# Antibody substitutions against a C-deglycosylation enzyme beta subunit

The target is the C-deglycosylation enzyme beta subunit from Eubacteriales: MDFQAYNKIFVCKENIQNVKVEGTVIGYEFKIKYPSYRGTFLSCIEELRFKMDGEEIAKDDIYFCLNNKQFLLDELPECFKEYWFVREKATVRVMKAGGIESGEHELNAFMKHRIPYTGYFGQYLVLDSDVTDRLTAE

The starting antibody Fv, with its heavy chain (HC) and light chain (LC) each numbered sequentially: VH: EVQLVQSGAEVKKPGASVKVSCKASGYIDEEDWMHWVRQAPGQGLEWIGGILPVVDEAVYRRKFQGRVTMTADTSTSTVYMELSSLRSEDTAVYYCARDEDNSGLDVWGQGTLVTVSS VL: DVQVTQSPSSLSASVGDRVTITCRSSQSLLYAGGKNYLSWYLHKPGKAPQLLIYEASTRASGVPDRFSGSGSGTDFTLTISSLQPEDFATYYCMQNLFLSFTFGQGTKVEIK

Every structure and outcome here is a computer prediction, and none has been measured.

1. What does HC E57R do in CDR-H2, where Glu57 rests against target Ala5 and lies near the like charge of target Asp2? The substitution is predicted to weaken binding, so the starting design remains the current lead. The candidate cannot be placed reliably on the target, which leaves no contacts to explain why a seemingly sensible charge reversal fares poorly.

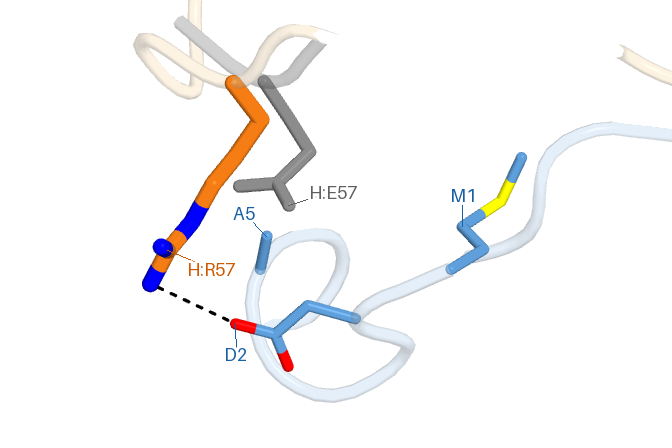
HC E57R, with the old side chain in gray, the new one in orange, and target Met1, Asp2 and Ala5 in blue. Each close-up shows one of several predicted models, with close polar atoms joined by dashes; some don't hold up in repeat predictions, and the text doesn't count them.

2. LC Gly33 in CDR-L1 only grazes target Phe41, so what happens when LC G33Y gives it a ring? Predicted binding stays about the same, and the substitution is not kept. The tyrosine lies against target Tyr83 and Phe85 and hydrogen bonds to the Tyr83 backbone. Meanwhile, HC Asn102 loses its hydrogen bond to the backbone of target Tyr37, which may cancel the gain.

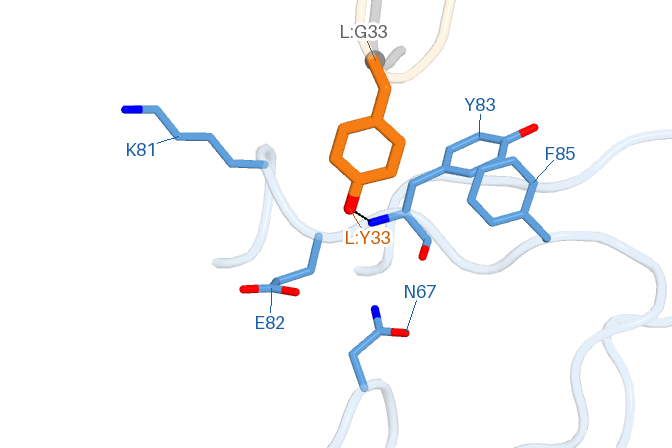
LC G33Y, with the old binder laid onto the new pose, beside target Asn67, Lys81, Glu82, Tyr83 and Phe85.

3. How does HC L52Y fare in CDR-H2, where Leu52 sits against target Tyr6? The modelled interface holds roughly steady, and the current lead stays. The new tyrosine also meets target Tyr6, and HC Asp101 picks up a contact with target Phe85. The ring seems to do much the same job as the leucine.

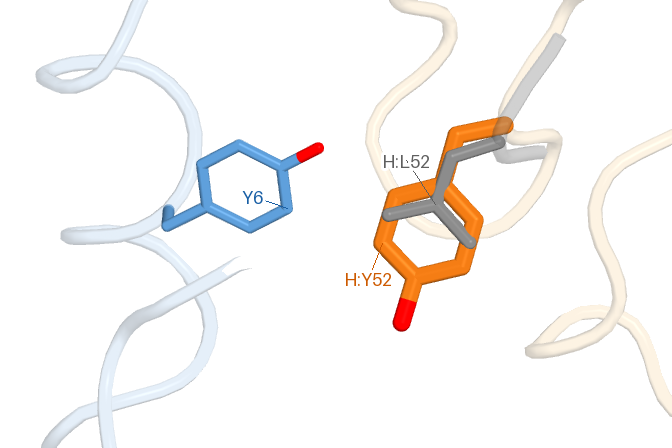
HC L52Y beside target Tyr6.

4. What follows when HC E57K puts lysine in place of the glutamate next to target Ala5 and Asp2? This candidate is a poorer predicted binder than the current lead and is set aside. As with arginine, no dependable bound structure emerges. Both positive side chains fall short, so the surroundings may favor an acid despite target Asp2, perhaps because target Lys8 lies against the same loop.

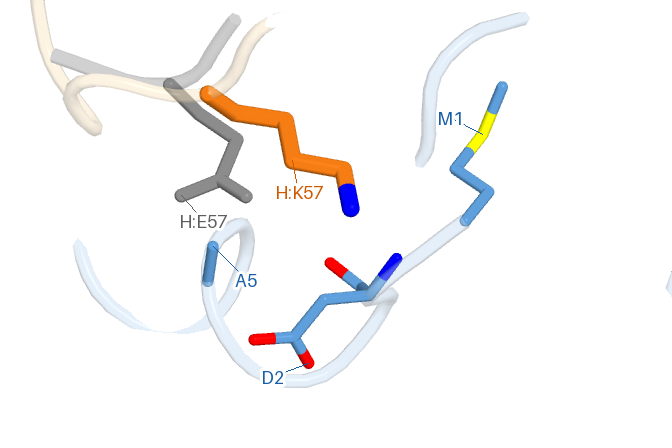
HC E57K with target Met1, Asp2 and Ala5.

5. HC Asp32 in CDR-H1 forms a salt bridge with target Arg87, so what is the effect of HC D32Y? It is predicted to diminish binding, and the aspartate stays. The new complex is too uncertain for its contacts to be read. A neutral tyrosine cannot form a salt bridge, which makes the missing charge a plausible cause.

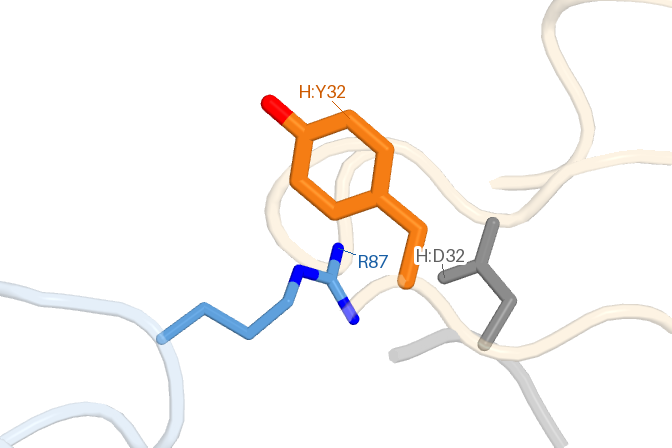
HC D32Y with target Arg87.

6. What comes of LC F98M, which replaces the CDR-L3 phenylalanine lying against target Tyr117? The modelled interface improves, and this candidate becomes the current lead. Methionine keeps the contact with target Tyr117. Elsewhere, HC Glu57 reaches target Lys8 and LC Tyr37 gains a hydrogen bond to target Arg38, while HC Leu52 leaves target Tyr6. A flexible nonpolar side chain may let the two proteins settle together more comfortably than a rigid ring does.

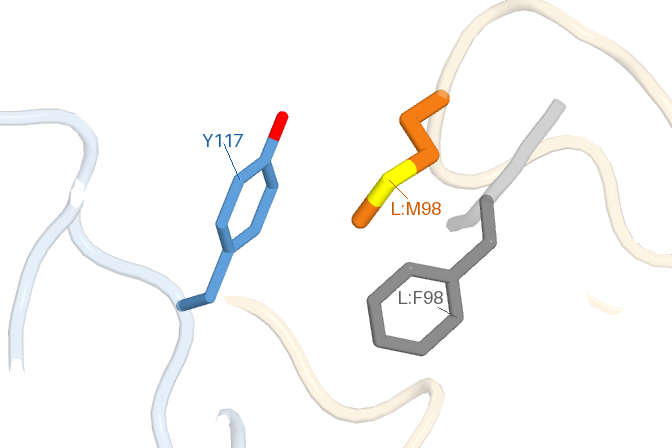
LC F98M beside target Tyr117.

7. How does the new current lead respond to LC G33I, at the glycine that skims target Phe41? The substitution is predicted to boost binding greatly and is carried forward with LC F98M. Isoleucine nestles against target Tyr83, although LC Leu99 loses a contact with target Met1. The gain may come from covering aromatic surface with a compact, branched side chain. Tyrosine also reached target Tyr83 in the starting design without benefit, so shape probably matters as well as contact.

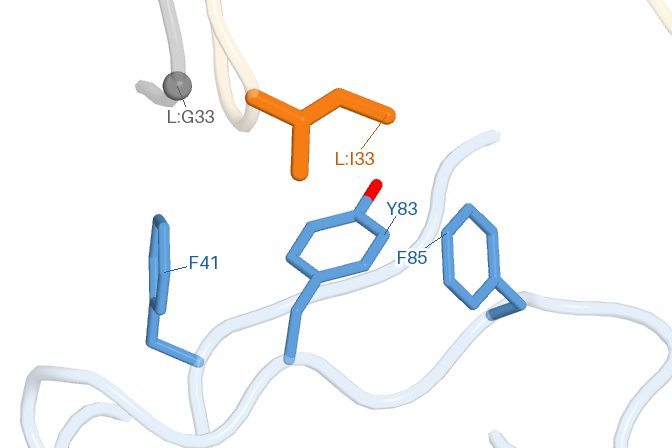
LC G33I with target Phe41, Tyr83 and Phe85.

8. What does HC D32W do at the aspartate that pairs with target Arg87? The modelled interface deteriorates sharply, and the current lead is unchanged. Tryptophan hardly reaches the arginine. HC Glu100 gains a backbone hydrogen bond to target Arg87 and LC Leu99 returns to target Met1, but these evidently do not compensate. Together with the tyrosine result, this suggests that the position needs a negative charge, a small side chain, or both.

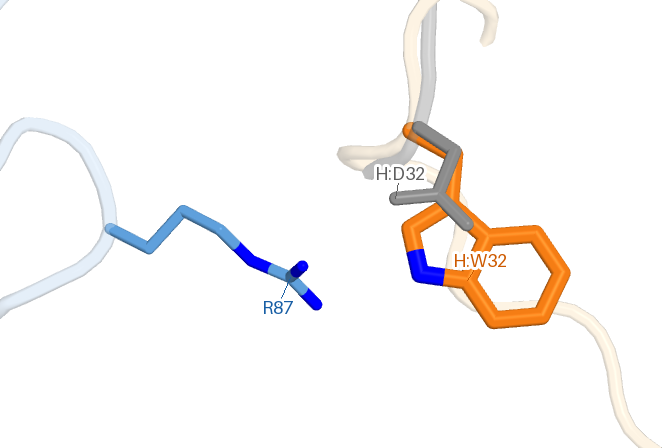
HC D32W beside target Arg87.

9. LC Tyr37 in CDR-L1 lies along target Arg38, so how does LC Y37I compare? It gives a far poorer predicted binder and is dropped. Isoleucine still touches target Arg38, but the heavy chain's contacts shift. HC Glu31 loses a backbone hydrogen bond to target Arg87, and HC Trp33 and Glu57 part from target Tyr6 and Lys8, respectively. HC Val54 and Val55 gain contacts with target Ile9 and Ala5. Tyrosine's broad ring and hydroxyl probably suit arginine better and may help hold the whole Fv in position.

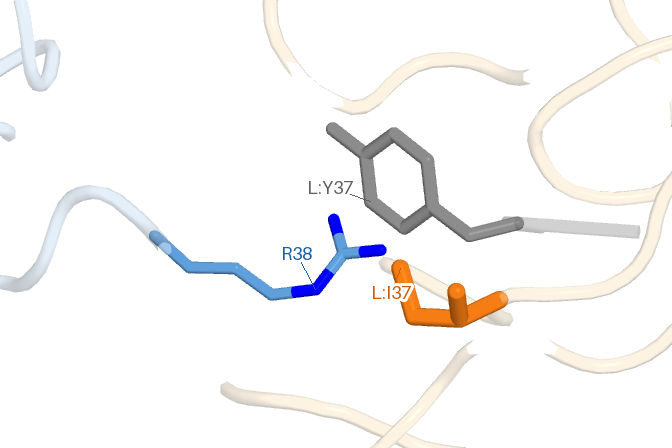
LC Y37I beside target Arg38.

10. What happens when LC A32D puts a charge where the CDR-L1 alanine meets target Phe41? Predicted binding is essentially unchanged, so alanine is retained. The aspartate instead touches and hydrogen bonds to target Tyr83, and LC Met98 gains a contact with target Met1. The new polar interaction may just repay the lost nonpolar contact and the cost of taking a charge partly out of water.

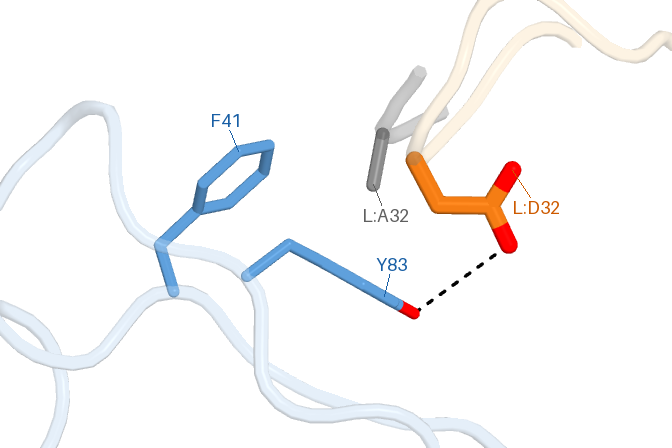
LC A32D with target Phe41 and Tyr83.

11. LC Leu99 in CDR-L3 leans on target Tyr37, so what results from shortening it with LC L99A? Binding is predicted to weaken, and the current lead keeps its leucine. Alanine contacts target Met1 in place of Tyr37. A lone methyl group is probably too short to cover the tyrosine ring as leucine does.

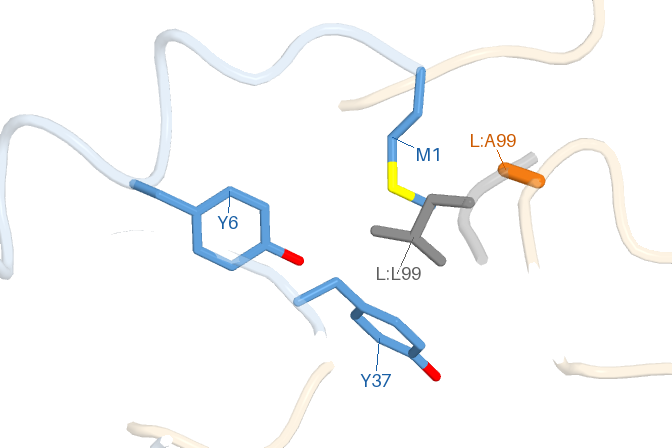
LC L99A with target Met1, Tyr6 and Tyr37.

12. What does HC W33L do in CDR-H1, where Trp33 spans target Tyr6 and Tyr37? This candidate is a better predicted binder and becomes the current lead. Leucine keeps the contact with target Tyr37, HC Asp99 joins it there, and HC Leu52 returns to target Tyr6. HC Asn102 also gains a hydrogen bond to target Arg87, though LC Ile33 slips off target Tyr83. The smaller side chain may leave room for CDR-H3 to approach the target.

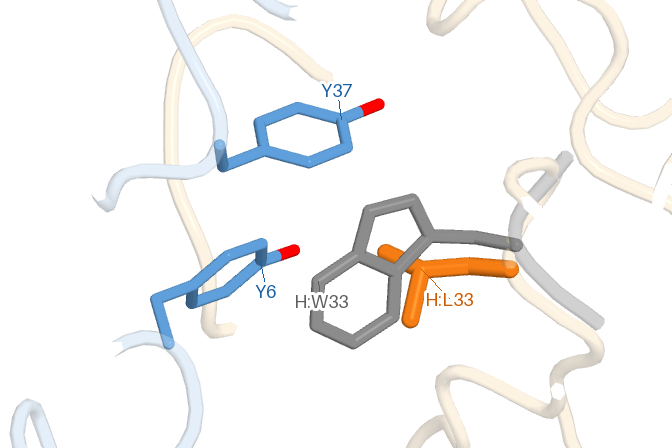
HC W33L with target Tyr6 and Tyr37.

13. How does HC V55K fare in CDR-H2, where Val55 rests on target Lys8 and Ile9? The substitution is predicted to diminish binding and is not adopted. Lysine keeps both contacts and adds a hydrogen bond to the backbone of target Lys8, so the contacts alone do not explain the result. Repulsion between the neighboring positive charges is one possibility.

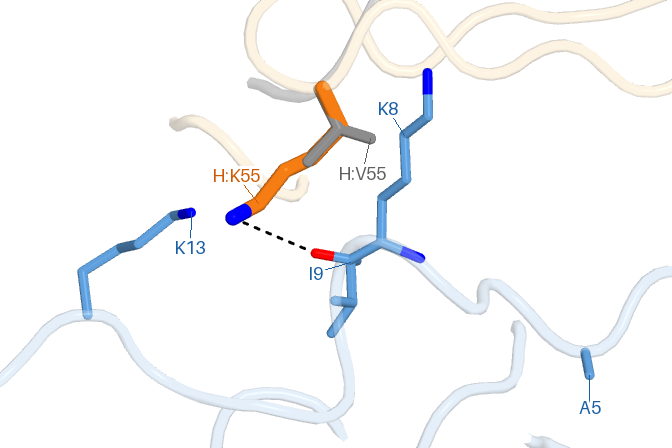
HC V55K with target Ala5, Lys8, Ile9 and Lys13.

14. HC Ala58 in CDR-H2 just brushes target Ala5, so what comes of enlarging it with HC A58F? The modelled interface deteriorates markedly, and alanine stays. Phenylalanine finds no lasting partner on the target. HC Asp99 also loses its packing against target Tyr37, and HC Asn102 its hydrogen bond to target Arg87. The ring may disturb the antibody's own packing, with effects that spread to CDR-H3.

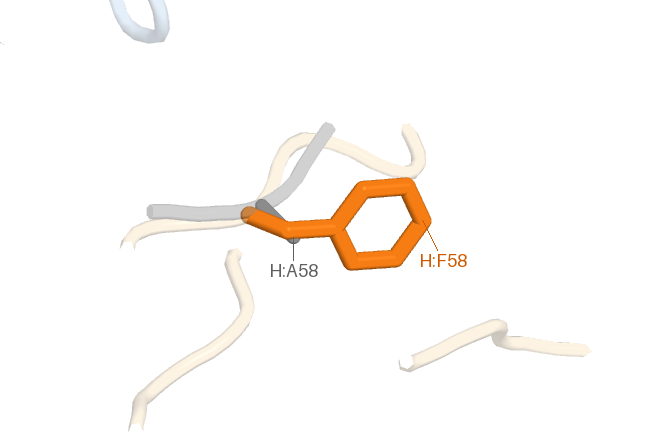
HC A58F, with no target residue close enough to be drawn.

15. What is the effect of HC D101S in CDR-H3, where Asp101 makes only glancing contact with target Arg87? The candidate is about as good a predicted binder as the current lead, which is retained. Serine likewise scarcely meets the arginine. The acid appears to contribute little here, in contrast to the salt-bridged HC Asp32.

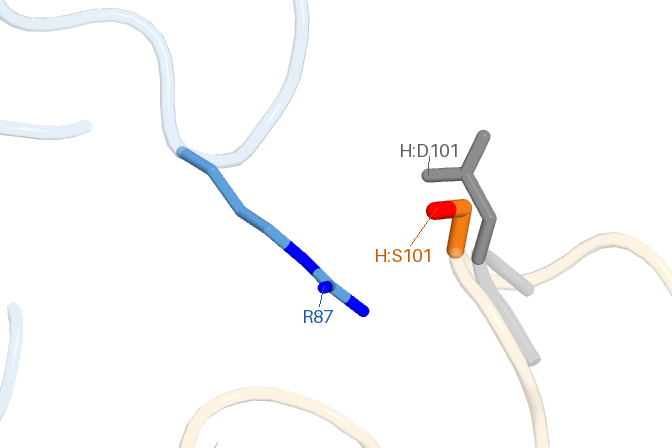
HC D101S beside target Arg87.

16. LC Asn96 in CDR-L3 hydrogen bonds through its backbone to target Arg38, so what does LC N96V change? It is predicted to weaken binding greatly and is discarded. Valine preserves that bond, and LC Leu97 and Leu99 add backbone hydrogen bonds to target Tyr37. However, HC Leu33 and Asp99 both lose their hold on that tyrosine, including the hydrogen bond from Asp99. The branched side chain may reshape CDR-L3 at the expense of the heavy chain's contacts.

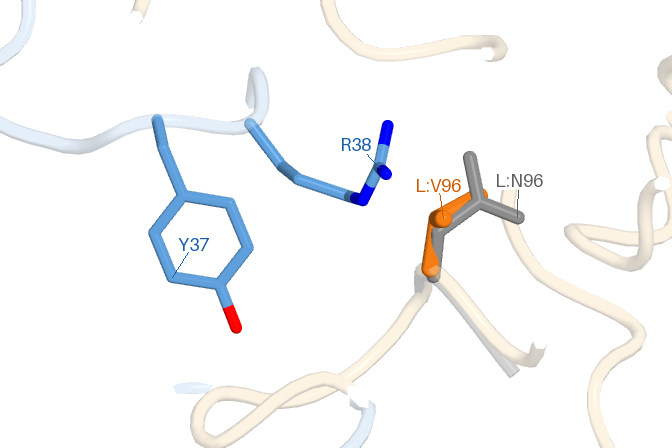
LC N96V with target Tyr37 and Arg38.

The best design overall carries HC W33L + LC G33I + LC F98M and is a far better predicted binder than the start, with a confidently modelled interface: VH: EVQLVQSGAEVKKPGASVKVSCKASGYIDEEDLMHWVRQAPGQGLEWIGGILPVVDEAVYRRKFQGRVTMTADTSTSTVYMELSSLRSEDTAVYYCARDEDNSGLDVWGQGTLVTVSS VL: DVQVTQSPSSLSASVGDRVTITCRSSQSLLYAIGKNYLSWYLHKPGKAPQLLIYEASTRASGVPDRFSGSGSGTDFTLTISSLQPEDFATYYCMQNLMLSFTFGQGTKVEIK

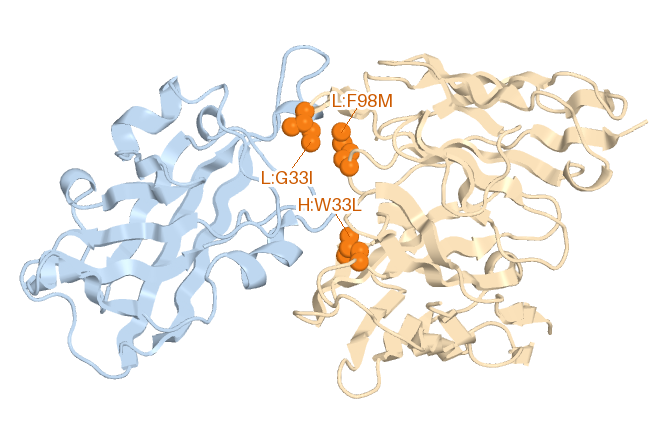
The whole final complex, with the target in pale blue, the binder in pale orange, and the side chains of HC W33L + LC G33I + LC F98M as orange spheres.

The predictions favor a binder that closes around target Tyr37 and Arg38 with both chains. HC Leu33, Asp99 and Asn102 join LC Leu99 and Phe101 around the tyrosine, while LC Tyr31 and Tyr37 lie against the arginine and the backbones of LC Asn96 and Leu97 hydrogen bond to it. In this core, the preferred side chains are tyrosine at LC 37, asparagine at LC 96 and leucine at LC 99. Even a residue that binds through its backbone can be costly to replace.

Against the target's aromatic residues, medium-sized nonpolar side chains do better than rings at three positions. These are leucine at HC 33 by target Tyr37, methionine at LC 98 by target Tyr117, and isoleucine at LC 33, which ends up against target Phe85. The target's basic residues favor acids, and in the final model HC Asp29 and Asp32 pair with target Arg87, HC Glu31 with target Lys33, and HC Glu57 with target Lys8.

HC 52, HC 101 and LC 32 each tolerate the one substitution tried. The predictions argue against positive charges at HC 55 and 57, bulky rings at HC 32 and 58, and trimming the light-chain side chains that cover target Tyr37 and Arg38.